The target was copper resistance protein CopC, from a Gammaproteobacteria bacterium, and the binder was a nanobody.

Target sequence: MKSKSFLRFPAVLATLIVSLAAYAHTPLKTSSPAADSTVAQASAIEVEFNGPVRLVRLQVMQGEVEIPTEFSMNPEPVAAYRIDAPDIPAGKITVEWAAIGADGHTLTDTFSFTVDPNAAATAGN

Starting nanobody: EVQLVESGGGLVQAGGSLRLSCVASGISKLSESMAWYRQPPGNERDWVATILDDPPVEADSVKGRFTVSRDNAKNTLYLQMNSLEPEDTATYYCWDQDDDIWGQGTLVTVSS

Co-folded model of the target and the binder:
Amino acid sequence: MKSKSFLRFPAVLATLIVSLAAYAHTPLKTSSPAADSTVAQASAIEVEFNGPVRLVRLQVMQGEVEIPTEFSMNPEPVAAYRIDAPDIPAGKITVEWAAIGADGHTLTDTFSFTVDPNAAATAGN
Amino acid sequence: EVQLVESGGGLVQAGGSLRLSCVASGISKLSESMAWYRQPPGNERDWVATILDDPPVEADSVKGRFTVSRDNAKNTLYLQMNSLEPEDTATYYCWDQDDDIWGQGTLVTVSS
Repeated sequence: MKSKSFLRFPAVLATLIVSLAAYAHTPLKTSSPAADSTVAQASAIEVEFNGPVRLVRLQVMQGEVEIPTEFSMNPEPVAAYRIDAPDIPAGKITVEWAAIGADGHTLTDTFSFTVDPNAAATAGN
Repeated sequence: EVQLVESGGGLVQAGGSLRLSCVASGISKLSESMAWYRQPPGNERDWVATILDDPPVEADSVKGRFTVSRDNAKNTLYLQMNSLEPEDTATYYCWDQDDDIWGQGTLVTVSS
């Protein structure tokens, strides 16, 4: 007398739809001026990413006022960009940027810093 | 309900041209970031081009041959494909990145 109850669960291979969104979230590696810093003056924005991207937007804002920059698109993907902006005023400055990764995804973010002419210099007087 | 519908695919000889359209419905305007991808037979989906602002950005394999544009009044994204090669044979999809919505695709076959 044998009673073997094997419940045959169909092997539903749960197709794990792994979202690749984690790689679409590529934060800035560094910036100059650094995010949330205070500097005595700024005449350029430098941004470095964790890998090569195509920077397609870089806007420098004070409130709702756009500060002119010398940004132009580079057709080659690179990890580091320097954008001259000689007219950055004192006060809170926000940088808004957009980049396109190698997979065609668009990344956007902002960072801010403060220009205070009374801030101490980082190197001597 | 938001939908993207591609059209304009077909059979074309190498060296020829096609213009694909992607019409969005169920929204009042296209999302800011729109893209074209393609899936060659038996392969994974590959990036073709993305438009955020002007100019668009193209993958290296299609640079100089394909041009993306949009007409926001018609909620339509375009892909102008020139100098077509047999390796361009694929199903072409448009992608609305902000909503993560894909169209159903339009088949492009390039014969030698």

The site on CopC comprised strand residues Arg54, Val56, Arg57, Ala98, Ile100, Gly101, Gly104, His105, Thr106 and Thr108, with loop residues Met73, Pro75, Glu76, Ala102 and Asp103. Numbering is sequential along each chain, not by an antibody scheme. All structures and binding outcomes here were computed, and none was measured in an assay. Mutations were made in the nanobody, each time on the best design so far, called the parent sequence.

The first design, L52P/D53N/V57Y, was much less likely to bind than the start, by the model. In CDR2, Leu52 had rested against the target's Arg57 and Thr106, Asp53 had formed a salt bridge with Arg57, and Val57 had touched Arg54 and Ile100. No reliable pose emerged, so the three effects could not be separated.

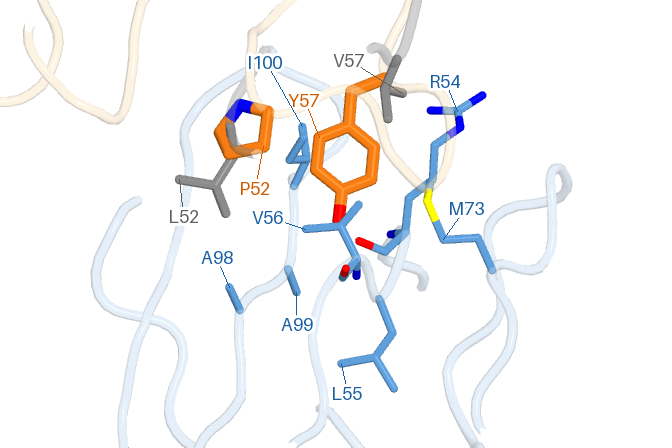
V57Y and L52P laid onto the earlier pose near the target's Arg54, Val56 and Ile100, with old side chains gray, new ones orange and target residues blue. The close-ups each come from a single predicted structure, whose polar contacts are dashed; the text follows the consensus of the predictions, so the two can differ.

Q97N, in CDR3, lowered the predicted likelihood of binding. Gln97 had lain against the target's His105 and Thr106 and hydrogen-bonded to the Thr106 backbone. Asparagine, one methylene shorter, only grazed them, suggesting a loss of reach.

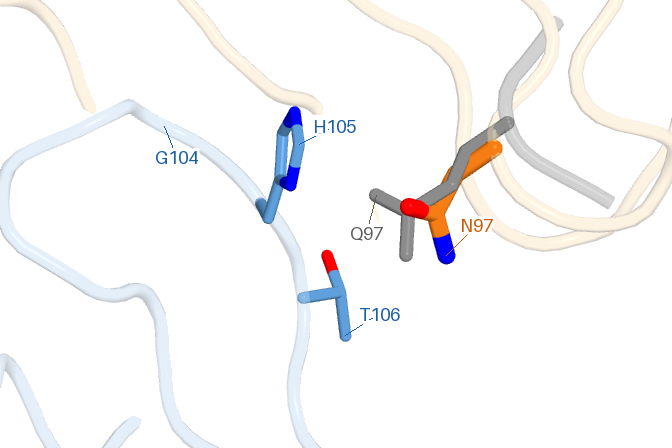
Q97N beside the target's His105 and Thr106.

With Q97T, the model found binding far less likely. No dependable pose remained, perhaps because short, branched threonine could not reproduce the glutamine's hydrogen bond to the target backbone.

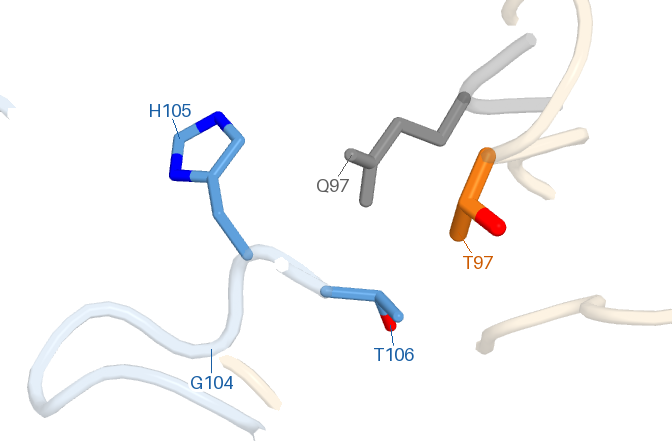
Q97T beside the target's His105 and Thr106.

E32W/T50E/W95T also made binding much less likely in the model. Glu32 in CDR1 had paired with the target's Arg57, Thr50 in CDR2 had touched Ile100 and bonded to the Gly104 backbone, and Trp95 in CDR3 had leaned on His105. The complex could not be modelled with confidence. A charge beside Ile100 and the loss of an aromatic ring were both plausible costs.

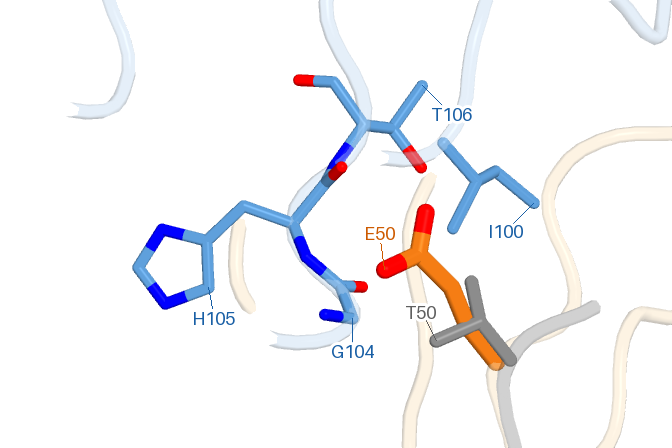
T50E laid onto the earlier pose near the target's Ile100 and Gly104.

K29Q/P55I/Q97N was more likely to bind, by the model, and became the parent sequence. Position 29 in CDR1 made no lasting contact with either side chain. In CDR2, Ile55 met the target's Met73 as proline had, while Leu52 lost touch with Arg57. Asn97 again only brushed His105 and Thr106. Since Q97N alone had hurt, the gain presumably involved one or both other mutations, though the contacts did not explain it.

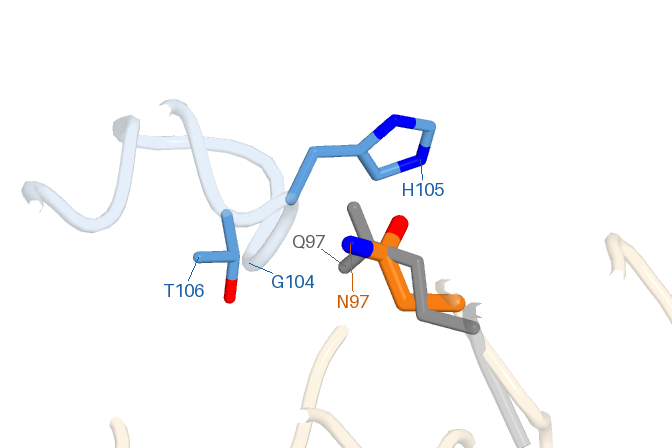
Q97N near the target's Gly104, His105 and Thr106.

M34L left the design about as likely to bind as its parent, by the model. Neither side chain at this CDR1 position held a contact with CopC, and the mutation was not kept.

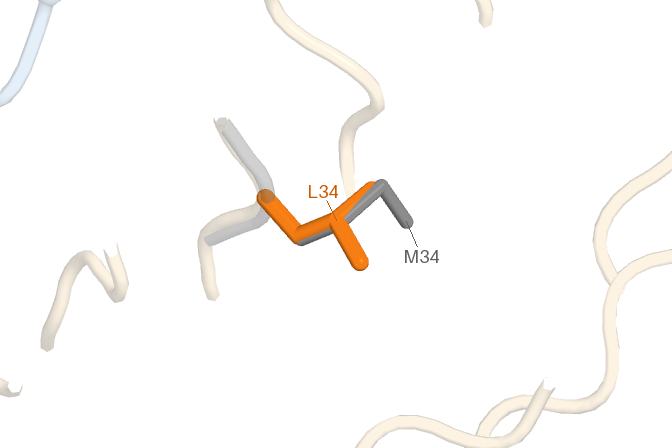
M34L, with no target residue close enough to draw.

For S33Y/D53R/V57L, the predicted chance of binding fell steeply. Ser33 in CDR1 had hydrogen-bonded to the target's Thr106, Asp53 had paired with Arg57, and Val57 had contacted Ile100. No trustworthy pose was found. Crowding by tyrosine or leucine, or repulsion between the new arginine and the target's Arg57, could each have contributed.

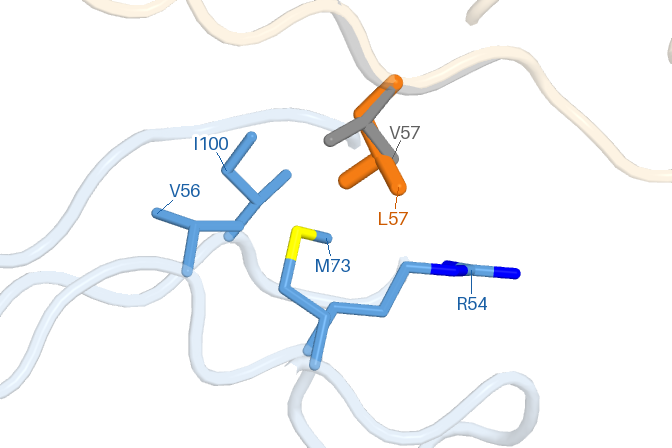
V57L laid onto the earlier pose near the target's Arg54, Val56, Met73 and Ile100.

N97L was far less likely to bind, according to the model. Leucine sat against the target's His105, which asparagine had only skimmed, but it no longer touched Thr106, and Asp53 lost its salt bridge to Arg57. Together with the threonine result, this suggested that position 97 preferred an amide able to bond to the edge of the target's strand.

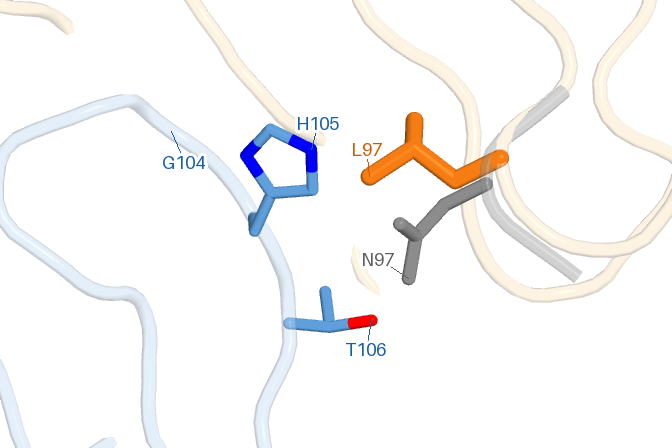
N97L beside the target's His105 and Thr106.

The model rated S33N/D53L/I55Y much less likely to bind. Asn33 kept the hydrogen bond to the target's Thr106 and added packing, but Leu53 could form no salt bridge with Arg57, and Glu32 lost its own. Tyr55 left Met73 and made only glancing contact with Val56 and Arg57. Losing both ion pairs and the methionine contact together may have been too costly.

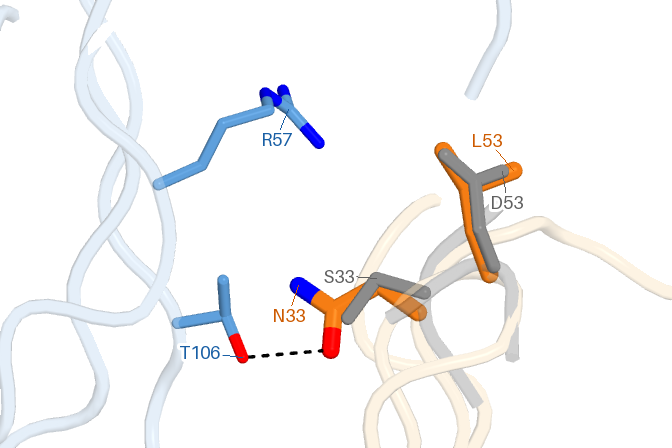
S33N and D53L with the target's Arg57 and Thr106.

I55D made binding much less likely, by the model. Aspartate gave up the isoleucine's contact with the target's Met73 and scarcely reached Val56 or Arg57. Leu52 regained Arg57, but framework Trp47 lost a contact with Arg54, and the nanobody's Lys63 came near that same positive charge. A carboxylate was probably a poor partner for the nonpolar methionine.

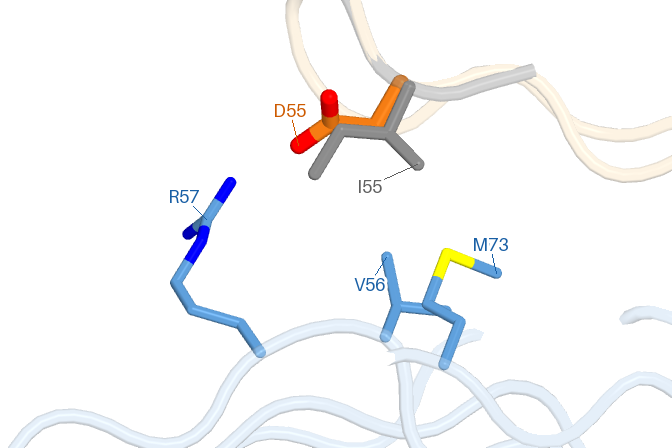
I55D near the target's Val56, Arg57 and Met73.

After E32K, binding was predicted to be about as likely as before, and the parent sequence stayed. The salt bridge to the target's Arg57 disappeared, and lysine found no steady partner. That ion pair therefore seemed dispensable, at least with Asp53 still present.

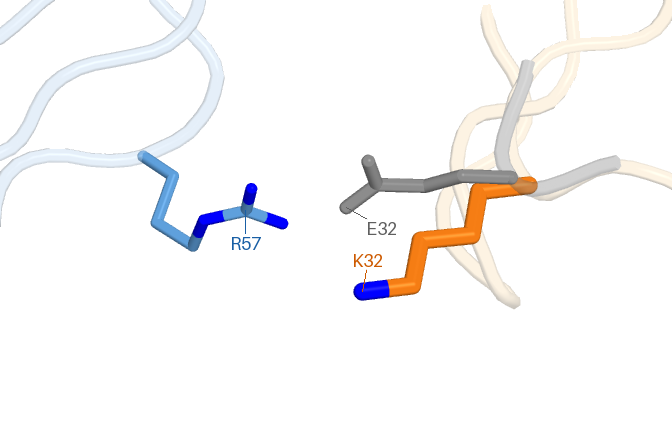
E32K with the target's Arg57.

E32W/S33Q/D53Q came out far less likely to bind in the model. It removed both acidic partners of the target's Arg57 and the serine that bonded to Thr106, and it yielded no credible pose. Given the tolerance of E32K, the loss of Glu32's charge alone was an unlikely explanation.

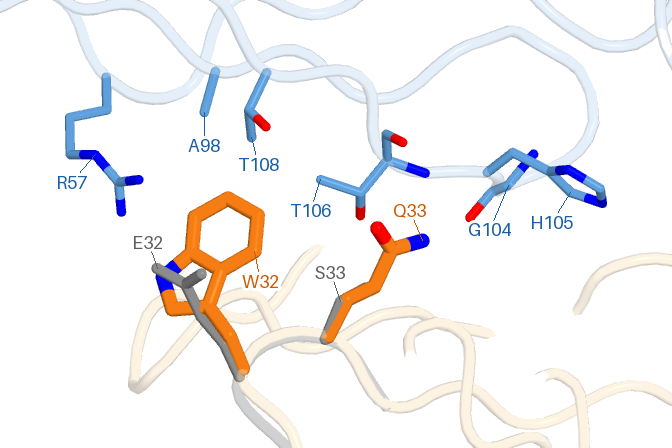
E32W and S33Q laid onto the earlier pose near the target's Arg57 and Thr106.

L52F was more likely to bind, by the model, and was carried forward as the parent sequence. Leucine had touched only the target's Thr106, whereas phenylalanine spread across Val56, Arg57, Ala98, Thr106 and Thr108. Asn97 also gained a hydrogen bond to the Thr106 backbone. The broad ring apparently covered this face of the sheet well enough to outweigh two losses, the Asp53 salt bridge to Arg57 and the Trp47 contact with Arg54.

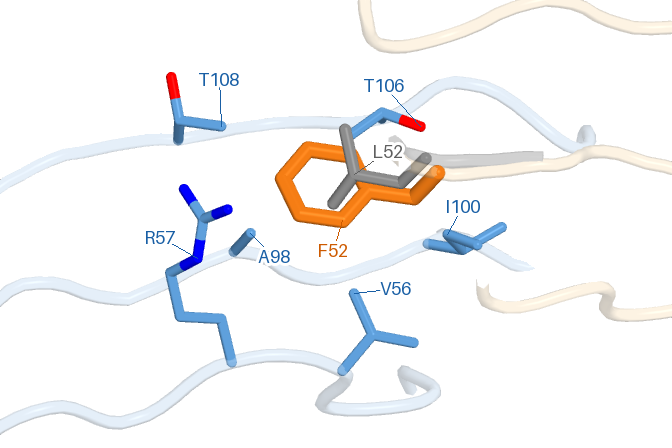
L52F among the target's Val56, Arg57, Ala98, Thr106 and Thr108.

M34L/E58Y/N97Q left the modelled likelihood of binding essentially unchanged and was not adopted. Position 34 and CDR2 position 58 had no persistent target contact before or after. Gln97 preserved the backbone hydrogen bond and added packing against the target's His105 and Thr106, so either amide appeared workable alongside Phe52.

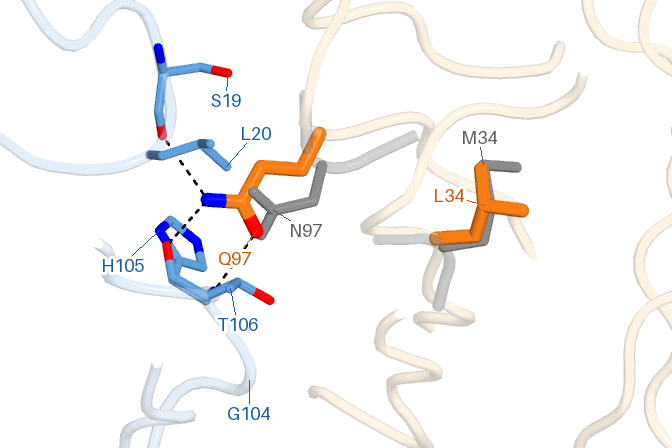
N97Q and M34L, with target residues including His105 and Thr106.

M34L alone, now on the Phe52 parent, was neither more nor less likely to bind, by the model. The residue again formed no regular contact with CopC, and methionine was retained.

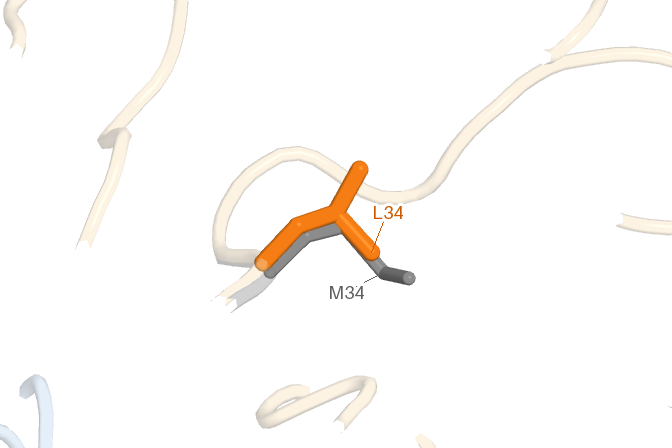
M34L, with no target residue within drawing range.

With S33A/T50N/I55Q, predicted binding became far less likely. Ala33 still touched the target's Thr106 but lacked serine's hydrogen bond. Asn50 kept threonine's contacts with Ile100 and the Gly104 backbone, and added packing on Gly104 and a bond to Thr106. Gln55 held Met73 but lost Val56, which isoleucine had reached in this parent. The new contacts evidently did not compensate, although no single mutation could be blamed.

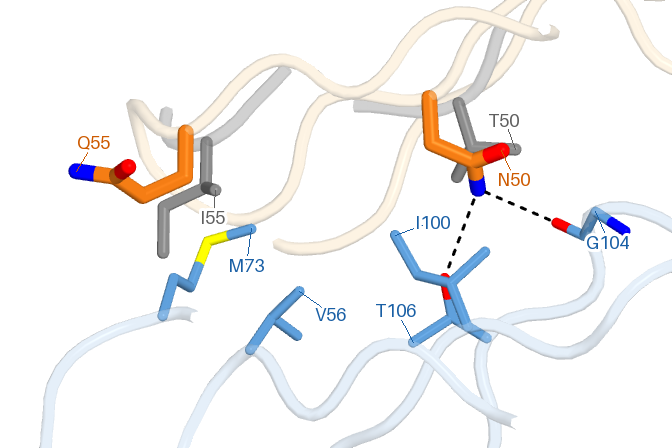
T50N and I55Q with the target's Val56, Met73, Ile100, Gly104 and Thr106.

S33A/F52T/D53G was much less likely to bind, by the model, and took a different pose. Ala33 left the target's Thr106 and lay loosely near Val56 and Ile100. Thr52 kept only Val56 from the ring's broad footprint, and Gly53 lost aspartate's faint contact with Arg57. Removing the ring and the serine hydroxyl together may have let the nanobody shift.

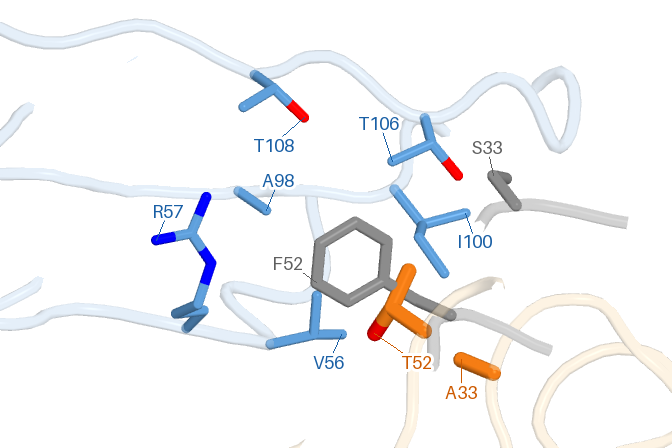
F52T and S33A near the target's Val56, Arg57, Ile100 and Thr106.

The best design overall carried K29Q/L52F/P55I/Q97N. By the model, it was far more likely to bind than the start, and its interface was predicted with confidence.

Final nanobody: EVQLVESGGGLVQAGGSLRLSCVASGISQLSESMAWYRQPPGNERDWVATIFDDIPVEADSVKGRFTVSRDNAKNTLYLQMNSLEPEDTATYYCWDNDDDIWGQGTLVTVSS

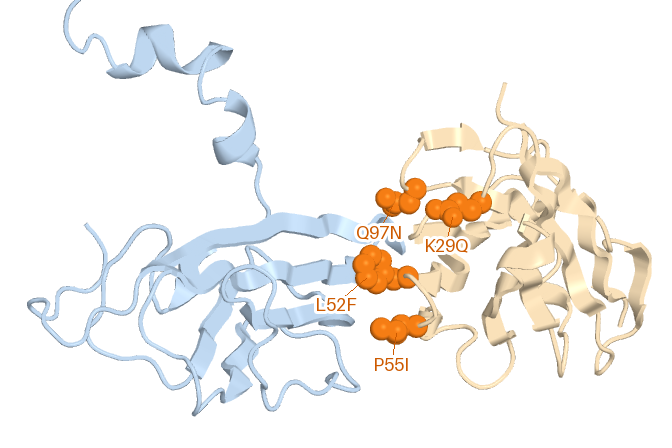
The whole final complex, with the target pale blue, the nanobody pale orange and side chains that differ from the start as orange spheres.

For this target, the predictions favored nonpolar cover from CDR2: phenylalanine at 52 across CopC's Val56, Arg57, Ala98, Thr106 and Thr108, and a hydrophobic residue such as isoleucine at 55 against Val56 and Met73. They also favored hydrogen bonds along the target's Asp103 to Thr106 stretch, made by framework Tyr37, Thr50, Ser33 and an amide at 97, whose best length seemed to depend on the rest of the sequence.

The nanobody's Trp47 and Val57 against Ile100, Trp95 against His105 and Asp60 paired with Arg54 completed the interface, though none was tested alone. Either salt bridge to the target's Arg57 could be spared, but designs that replaced both acids, or Asp53 along with other residues, fared poorly. The clearest things to avoid, by the predictions, were aspartate at 55 and threonine or leucine at 97.